# Mutating a minibinder against holo-[acyl-carrier-protein] synthase

The target is holo-[acyl-carrier-protein] synthase from Eubacteriales.

Target sequence: MTGLGTDMIEIRRIEQALRRPAFAQRVFTQAERDWLDGQGNNLPQSAAGLFCAKEAVAKALGTGFRNGLNLKDIEISHTELGAPFVLHPHRNFLLSIAHCQSYATATAILLDGGNAE

Starting binder sequence: SPQLEYFKKEAQKAKEKGDIVAGSIELMVSVAEKTKNPNLKKQAIDAIESLLKKYYAAMKEYEESQ

Predicted complex (target, then binder):
């Protein structure tokens, strides 16, 4: 275990940001946008969850977004059972995403069980 | 550690309200208690402090918007 990060955001802030067409294109990968399009009425909560997950992963890497790392450089995907995981970067992460009616939160743990080879 | 016990109490309060942030705080406290890496321990403590600040701000804003 070599890094961790967490984030929280009010869902209404993401919902407002999504009203700008460029926001989703700047923040989410195409695969993530396709997944969000399938969420129906849960889209704002799901988008807030992905946003928090990207922020948490950046913090766990220890760099934040300062060194040219952008939100789109981090891709969150889901298993067949629906559990979220970090697809990019290819590092050994644990990821948890949760939301309620008003906010989303995420926690990322970089396990780094060995050298990246 | 008095700081970690404080965080546990805050997590318990959030848990009793059904606030999902409680799980994140509990996880970070567990990491801080178990790690021998001083940088990871500091990172966990800083994460809890940042999360609690955001949580309290969100709760205050919710109460003001009722």
């Amino acid at each position: 275990m070599t890094g961790l990060g967490t984030d929280m955001i009010e869902i209404r802030r993401i919902e407002q940001a999504l009203r700008r067409p460029a926001f989703a294109q700047r923040v989410f990968t195409q695969a993530e946008r396709d997944w969000l399009d399938g969420q129906g009425n849960n889209l704002p909560q799901s988008a807030a969850g992905l946003f928090c997950a990207k922020e948490a992963v950046a913090k766990a890497l220890g760099t934040g977004f300062r060194n040219g790392l952008n939100l789109k450089d981090i891709e969150i995907s889901h298993t067949e059972l629906g559990a979220p995981f970090v697809l990019h970067p290819h590092r050994n992460f644990l990821l948890s995403i949760a939301h309620c009616q008003s906010y989303a939160t995420a926690t990322a743990i970089l396990l780094d069980g060995g050298n990246a080879e | 550690s008095p700081q970690l016990e404080y965080f546990k109490k805050e997590a318990q309060k959030a848990k009793e309200k059904g606030d999902i942030v409680a799980g994140s705080i509990e996880l970070m406290v567990s990491v801080a208690e178990k790690t021998k890496n001083p940088n990871l321990k500091k990172q966990a403590i800083d994460a809890i402090e940042s999360l609690l600040k955001k949580y309290y701000a969100a709760m205050k804003e919710y109460e003001e918007s009722q």

Every structure and binding effect here is predicted by computer, not measured in a laboratory.

## Leu27 to Thr and Leu51 to Val

The binder's Leu27, in helix 2, packs against target Ile109; its Leu51, in helix 3, meets target Thr6 and Met8. Is predicted binding weaker or stronger with Thr27 and Val51?

Weaker, and no reliable pose emerges. Either shorter side chain may fall short of its partners. The starting design remains the parent sequence.

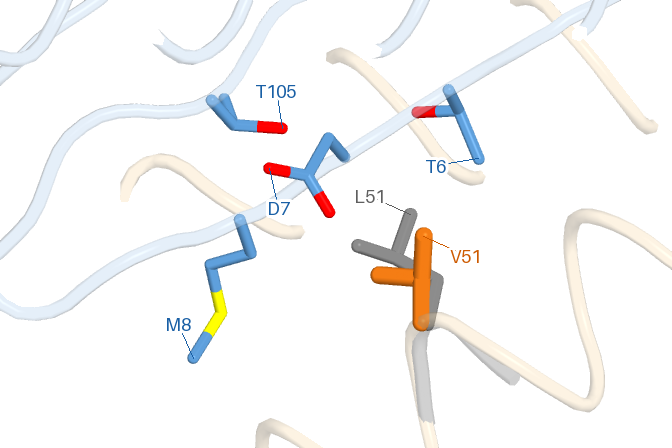
Leu51 to Val near target Thr6 and Met8, with the old side chain gray, the new orange and target residues blue. Dashes in these pictures mark polar contacts in a single prediction; the text counts only contacts that most of the models share.

## Gln43 to Arg and Lys54 to Met

In binder helix 3, Gln43 hydrogen-bonds to the target backbone at Leu4 and Lys59, while Lys54 forms a salt bridge with target Asp7 and touches Met8. Are Arg43 and Met54 likely to strengthen binding?

No, they probably weaken it, leaving the binder's placement uncertain. Both replace polar interactions, so either could be responsible.

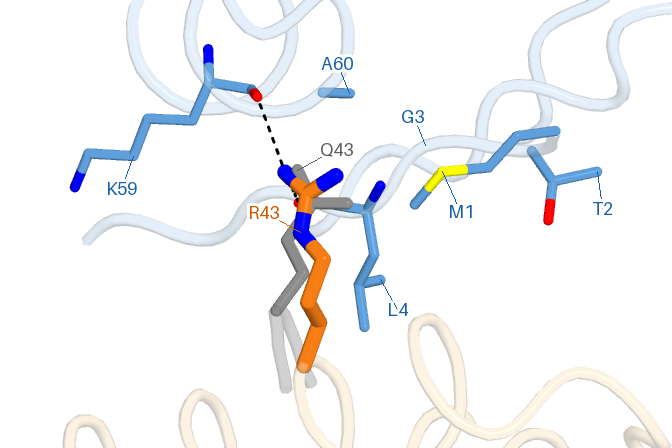
Gln43 to Arg near target Leu4 and Lys59.

## Leu51 to Gln and Lys54 to Ser

Both original binder residues lean on target Met8. Compared with the parent sequence, does the version with Gln51 and Ser54 have improved predicted binding?

No, it declines, with no dependable bound structure. Glutamine brings polarity to a hydrophobic contact, and serine cannot form the salt bridge; both may cost something.

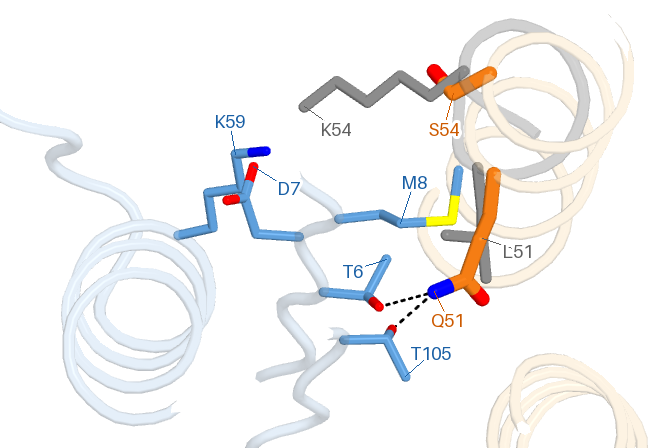
Leu51 to Gln and Lys54 to Ser near target Thr6, Asp7 and Met8.

## Val31 to Leu

Binder Val31, in helix 2, rests against target Met1. Could leucine give a tighter hold?

No, a looser hold is predicted, and the pose is doubtful. Leucine is also hydrophobic, so its extra bulk may be the problem.

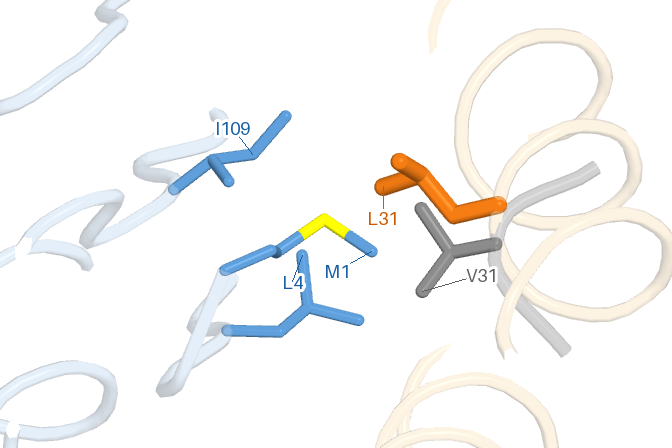
Val31 to Leu near target Met1, Leu4 and Ile109.

## Val21 to Ala and Glu61 to Asp

Binder Val21 packs on target Tyr103 and shares a backbone hydrogen bond with it. Binder Glu61 pairs with target Arg12 but lies near the like-charged Glu10. Weaker or stronger with Ala21 and Asp61?

Weaker, the prediction says, without settling on a pose. Alanine offers less packing surface and aspartate less reach, but their effects cannot be separated.

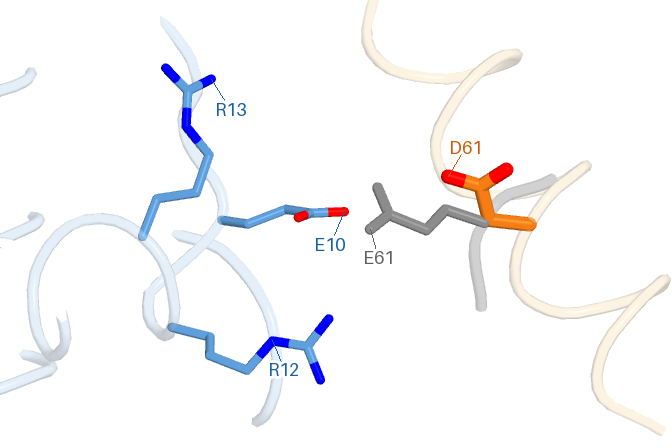
Glu61 to Asp near target Glu10, Arg12 and Arg13.

## Gln43 to Ile and Tyr55 to Leu

Binder Gln43 bonds to the target backbone, whereas binder Tyr55 only grazes target Met8 and Tyr103. Are Ile43 and Leu55 likely to strengthen binding?

No, they probably weaken it, and the modelled complex is unreliable. Isoleucine's side chain cannot hydrogen-bond, though losing the tyrosine may also matter.

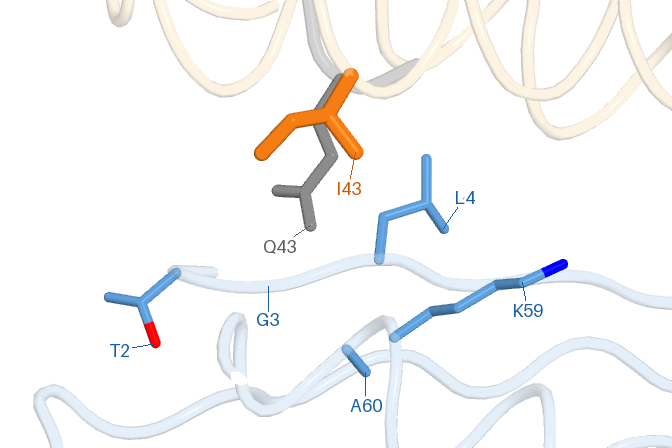
Gln43 to Ile near target Leu4 and Lys59.

## Lys54 to Ala

Binder Lys54 pairs with target Asp7 but also sits near the positive target Lys59. Does alanine improve predicted binding over the parent sequence?

No, it declines, with no trustworthy placement. The salt bridge and packing on target Met8 apparently outweigh any repulsion.

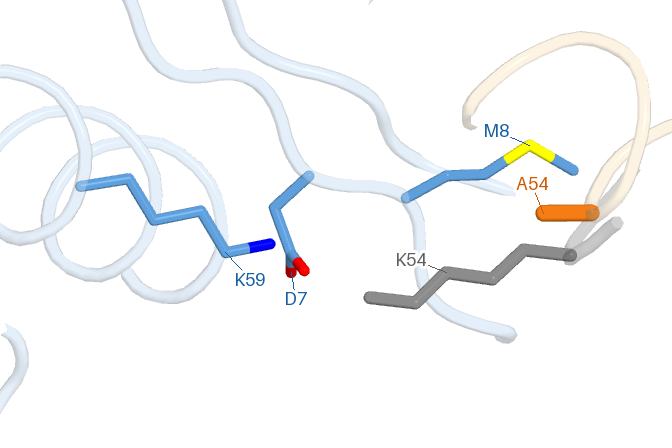
Lys54 to Ala near target Asp7, Met8 and Lys59.

## Leu51 to Met

Binder Leu51 lies across Thr6 and Met8 on a target strand. Could methionine tighten the hold?

No, the computed hold is looser and the pose unresolved. Valine and glutamine also fared worse here, although alongside other mutations, so leucine's particular shape may matter.

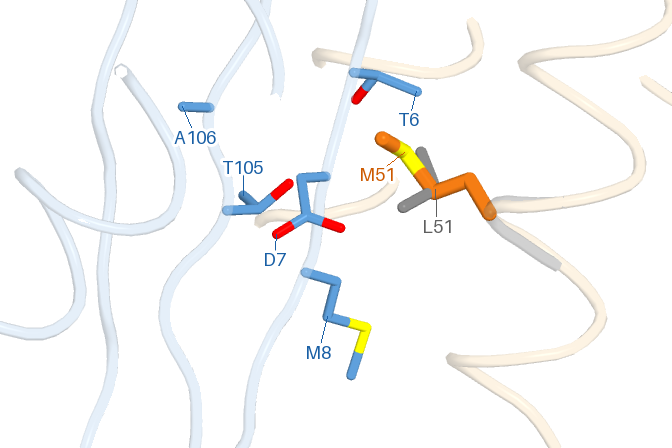
Leu51 to Met, overlaid on the parent sequence's pose, near target Thr6 and Met8.

## Leu27 to Val and Met28 to Leu

Binder Leu27 contacts target Ile109, and binder Met28 reaches target Leu4 and Thr107. Weaker or stronger with Val27 and Leu28?

Predicted weaker, with no convincing complex. Both positions stay hydrophobic, so lost reach at either is a plausible cause.

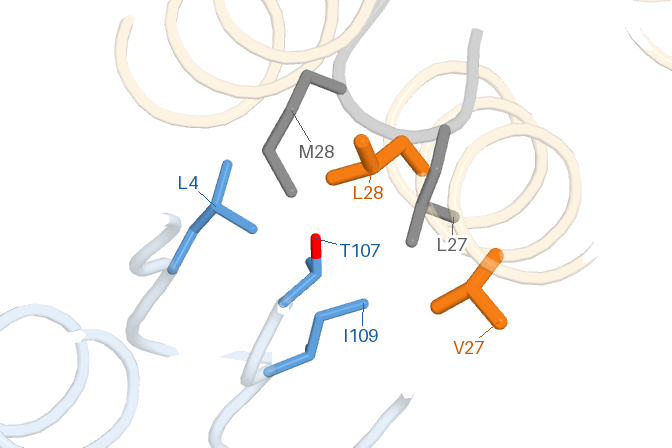
Leu27 to Val and Met28 to Leu near target Leu4, Thr107 and Ile109.

## Lys54 to Met

Binder Lys54 gives target Asp7 a charge partner and target Met8 a hydrocarbon chain. Is methionine, on its own, likely to strengthen binding?

No, it probably weakens it, and the pose is uncertain. Methionine keeps a long chain, so this result and alanine's together suggest that the charge matters.

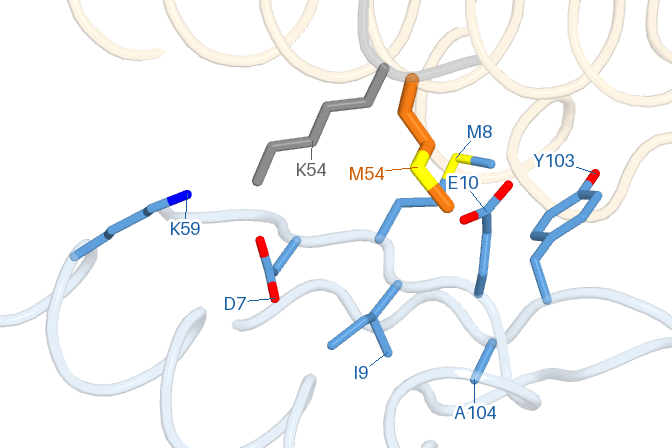
Lys54 to Met, overlaid on the parent sequence's pose, near target Asp7, Met8 and Lys59.

## Met28 to Leu and Gln43 to Met

Both original binder residues touch target Leu4, with Gln43 also bonding to its backbone. Do Leu28 and Met43 improve predicted binding over the parent sequence?

No, it declines, and no clear pose is found. Each Gln43 replacement so far gives up the amide, but each comes with another mutation, so blame is uncertain.

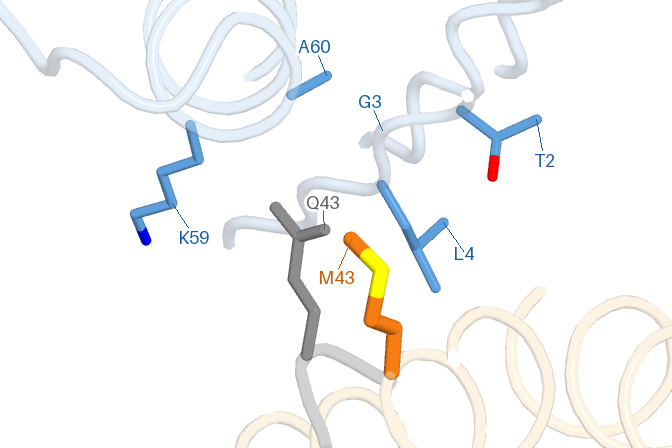
Gln43 to Met near target Leu4 and Lys59.

## Ile20 to Leu

Binder Ile20, in helix 2, nestles against target Ala98, His99, Tyr103 and Thr105, with a backbone hydrogen bond to Tyr103. Could leucine hold more tightly?

No, the expected hold is looser and the placement unreliable. The two residues are isomers, so this pocket may prefer isoleucine's branching next to the backbone.

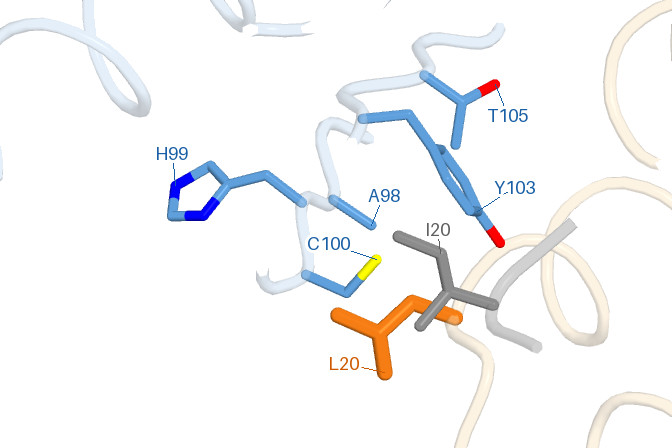
Ile20 to Leu near target Ala98, His99, Tyr103 and Thr105.

## Ile20 to Val and Glu61 to Arg

Binder Ile20 fills that same pocket, while binder Glu61 attracts target Arg12 and repels Glu10. Weaker or stronger with Val20 and Arg61?

Stronger, by prediction, and this becomes the parent sequence. Val20 keeps the early branch and the backbone bond, trading target Thr105 for Cys100. Arg61 forms a salt bridge with target Glu10, though it sits near the positive Arg12 and Arg13. Binder Gln43 loses its bond to target Leu4. Either mutation, or both, could explain the gain.

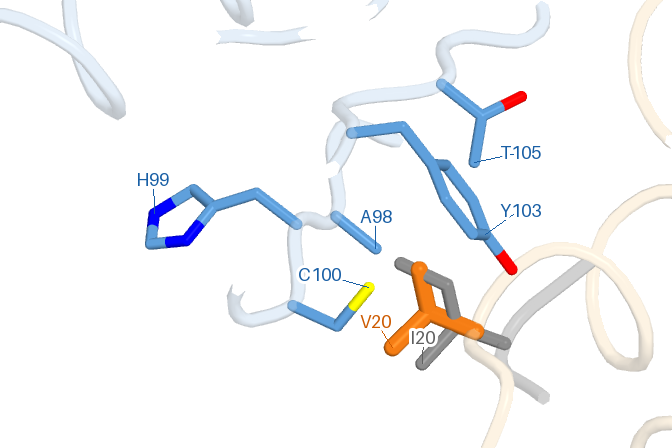
Ile20 to Val near target Ala98, His99, Cys100 and Tyr103.

## Ala58 to Gln

Binder Ala58, in helix 3, touches target Glu10. Is glutamine likely to strengthen binding?

Yes, likely, and the mutation joins the parent sequence. Gln58 packs against both target Glu10 and Met8, suggesting that a longer side chain fills unused space.

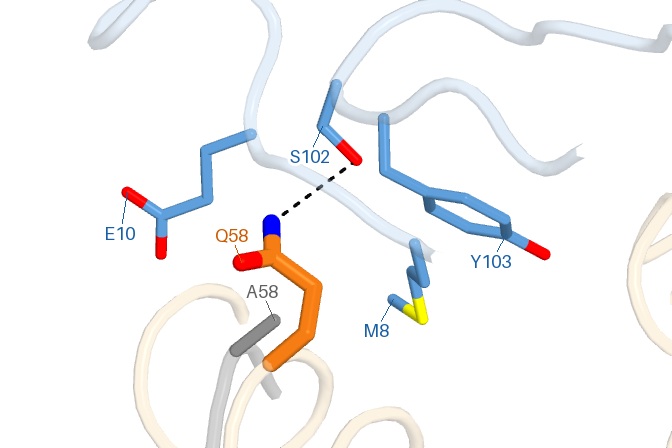
Ala58 to Gln near target Met8, Glu10, Ser102 and Tyr103.

## Ala44 to Val

Binder Ala44, in helix 3, now only brushes target Leu4. Does valine improve predicted binding over the parent sequence?

No, it declines sharply, with no credible pose, and alanine stays. So slight a contact does not explain the loss; valine may crowd its neighbors or strain the helix.

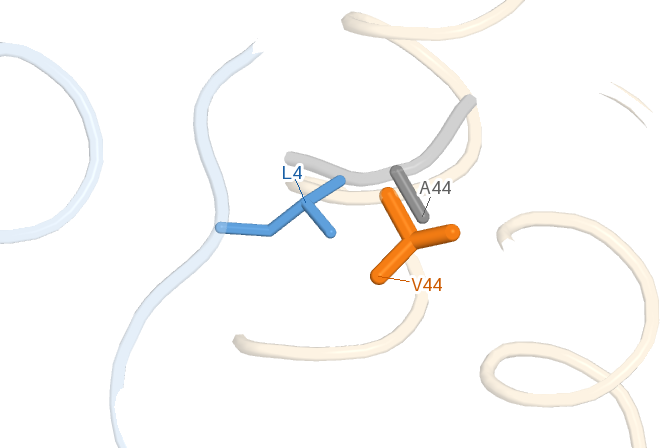
Ala44 to Val near target Leu4.

## Ser24 to His

Binder Ser24, in helix 2, initially hydrogen-bonded to target Thr107 but now makes only glancing contact with it and Thr105. Could histidine give a tighter hold?

Yes, a much tighter hold is predicted, and the mutation is kept. His24 hydrogen-bonds to target Ser96 and Thr107 and packs against both, plus Ile97, Thr105 and Ala106. Its polar ring probably suits this hydroxyl-rich surface while bridging a gap that serine leaves open. Binder Val21 gains target Met8, while binder Val20, Leu27 and Gln58 lose target Cys100, Thr107 and Met8, respectively.

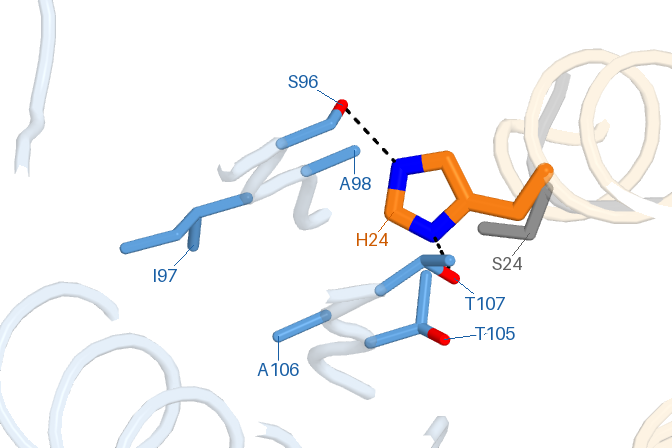
Ser24 to His near target Ser96, Ile97, Thr105, Ala106 and Thr107.

## What this target wants from a binder

The best design carries Val20, His24, Gln58 and Arg61. Its predicted binding is far better than the starting design's, and its interface is modelled with confidence.

Final binder sequence: SPQLEYFKKEAQKAKEKGDVVAGHIELMVSVAEKTKNPNLKKQAIDAIESLLKKYYAQMKRYEESQ

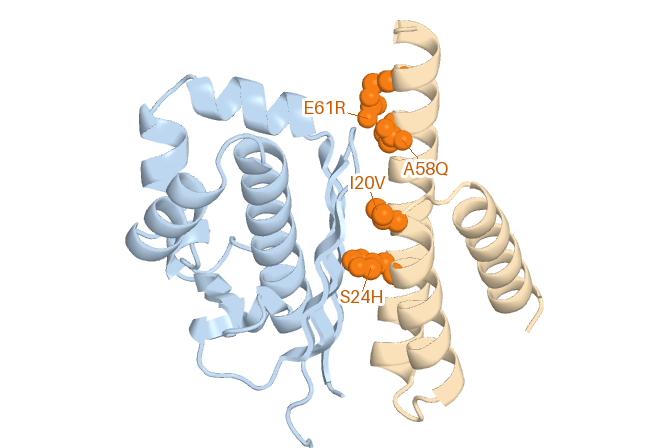
The final complex, with the target pale blue, the binder pale orange and the changed side chains as orange spheres.

On binder helix 2, the predictions favor a hydrogen-bonding ring at position 24, facing target Ser96 and Thr107. Hydrophobic residues flank it: Val20 and Val21 at target Tyr103, and Leu27, Met28 and Val31 across target Ile109, Leu4 and Met1.

On binder helix 3, they favor keeping Gln43, which bonds to the target backbone at both Leu4 and Lys59 in the final model, along with a small Ala44, Leu51 against target Met8 and a positive Lys54 for target Asp7. Position 58 suits a longer polar side chain: Gln58 ends up packing on target Glu10 and Tyr103 and hydrogen-bonding to Ser102. Arg61 complements target Glu10, although its benefit is never separated from Val20's.

The predictions argue against neutralizing binder position 54, enlarging 31 or 44, and treating hydrophobic residues as interchangeable: even Ile20 to Leu and Leu51 to Met weaken computed binding.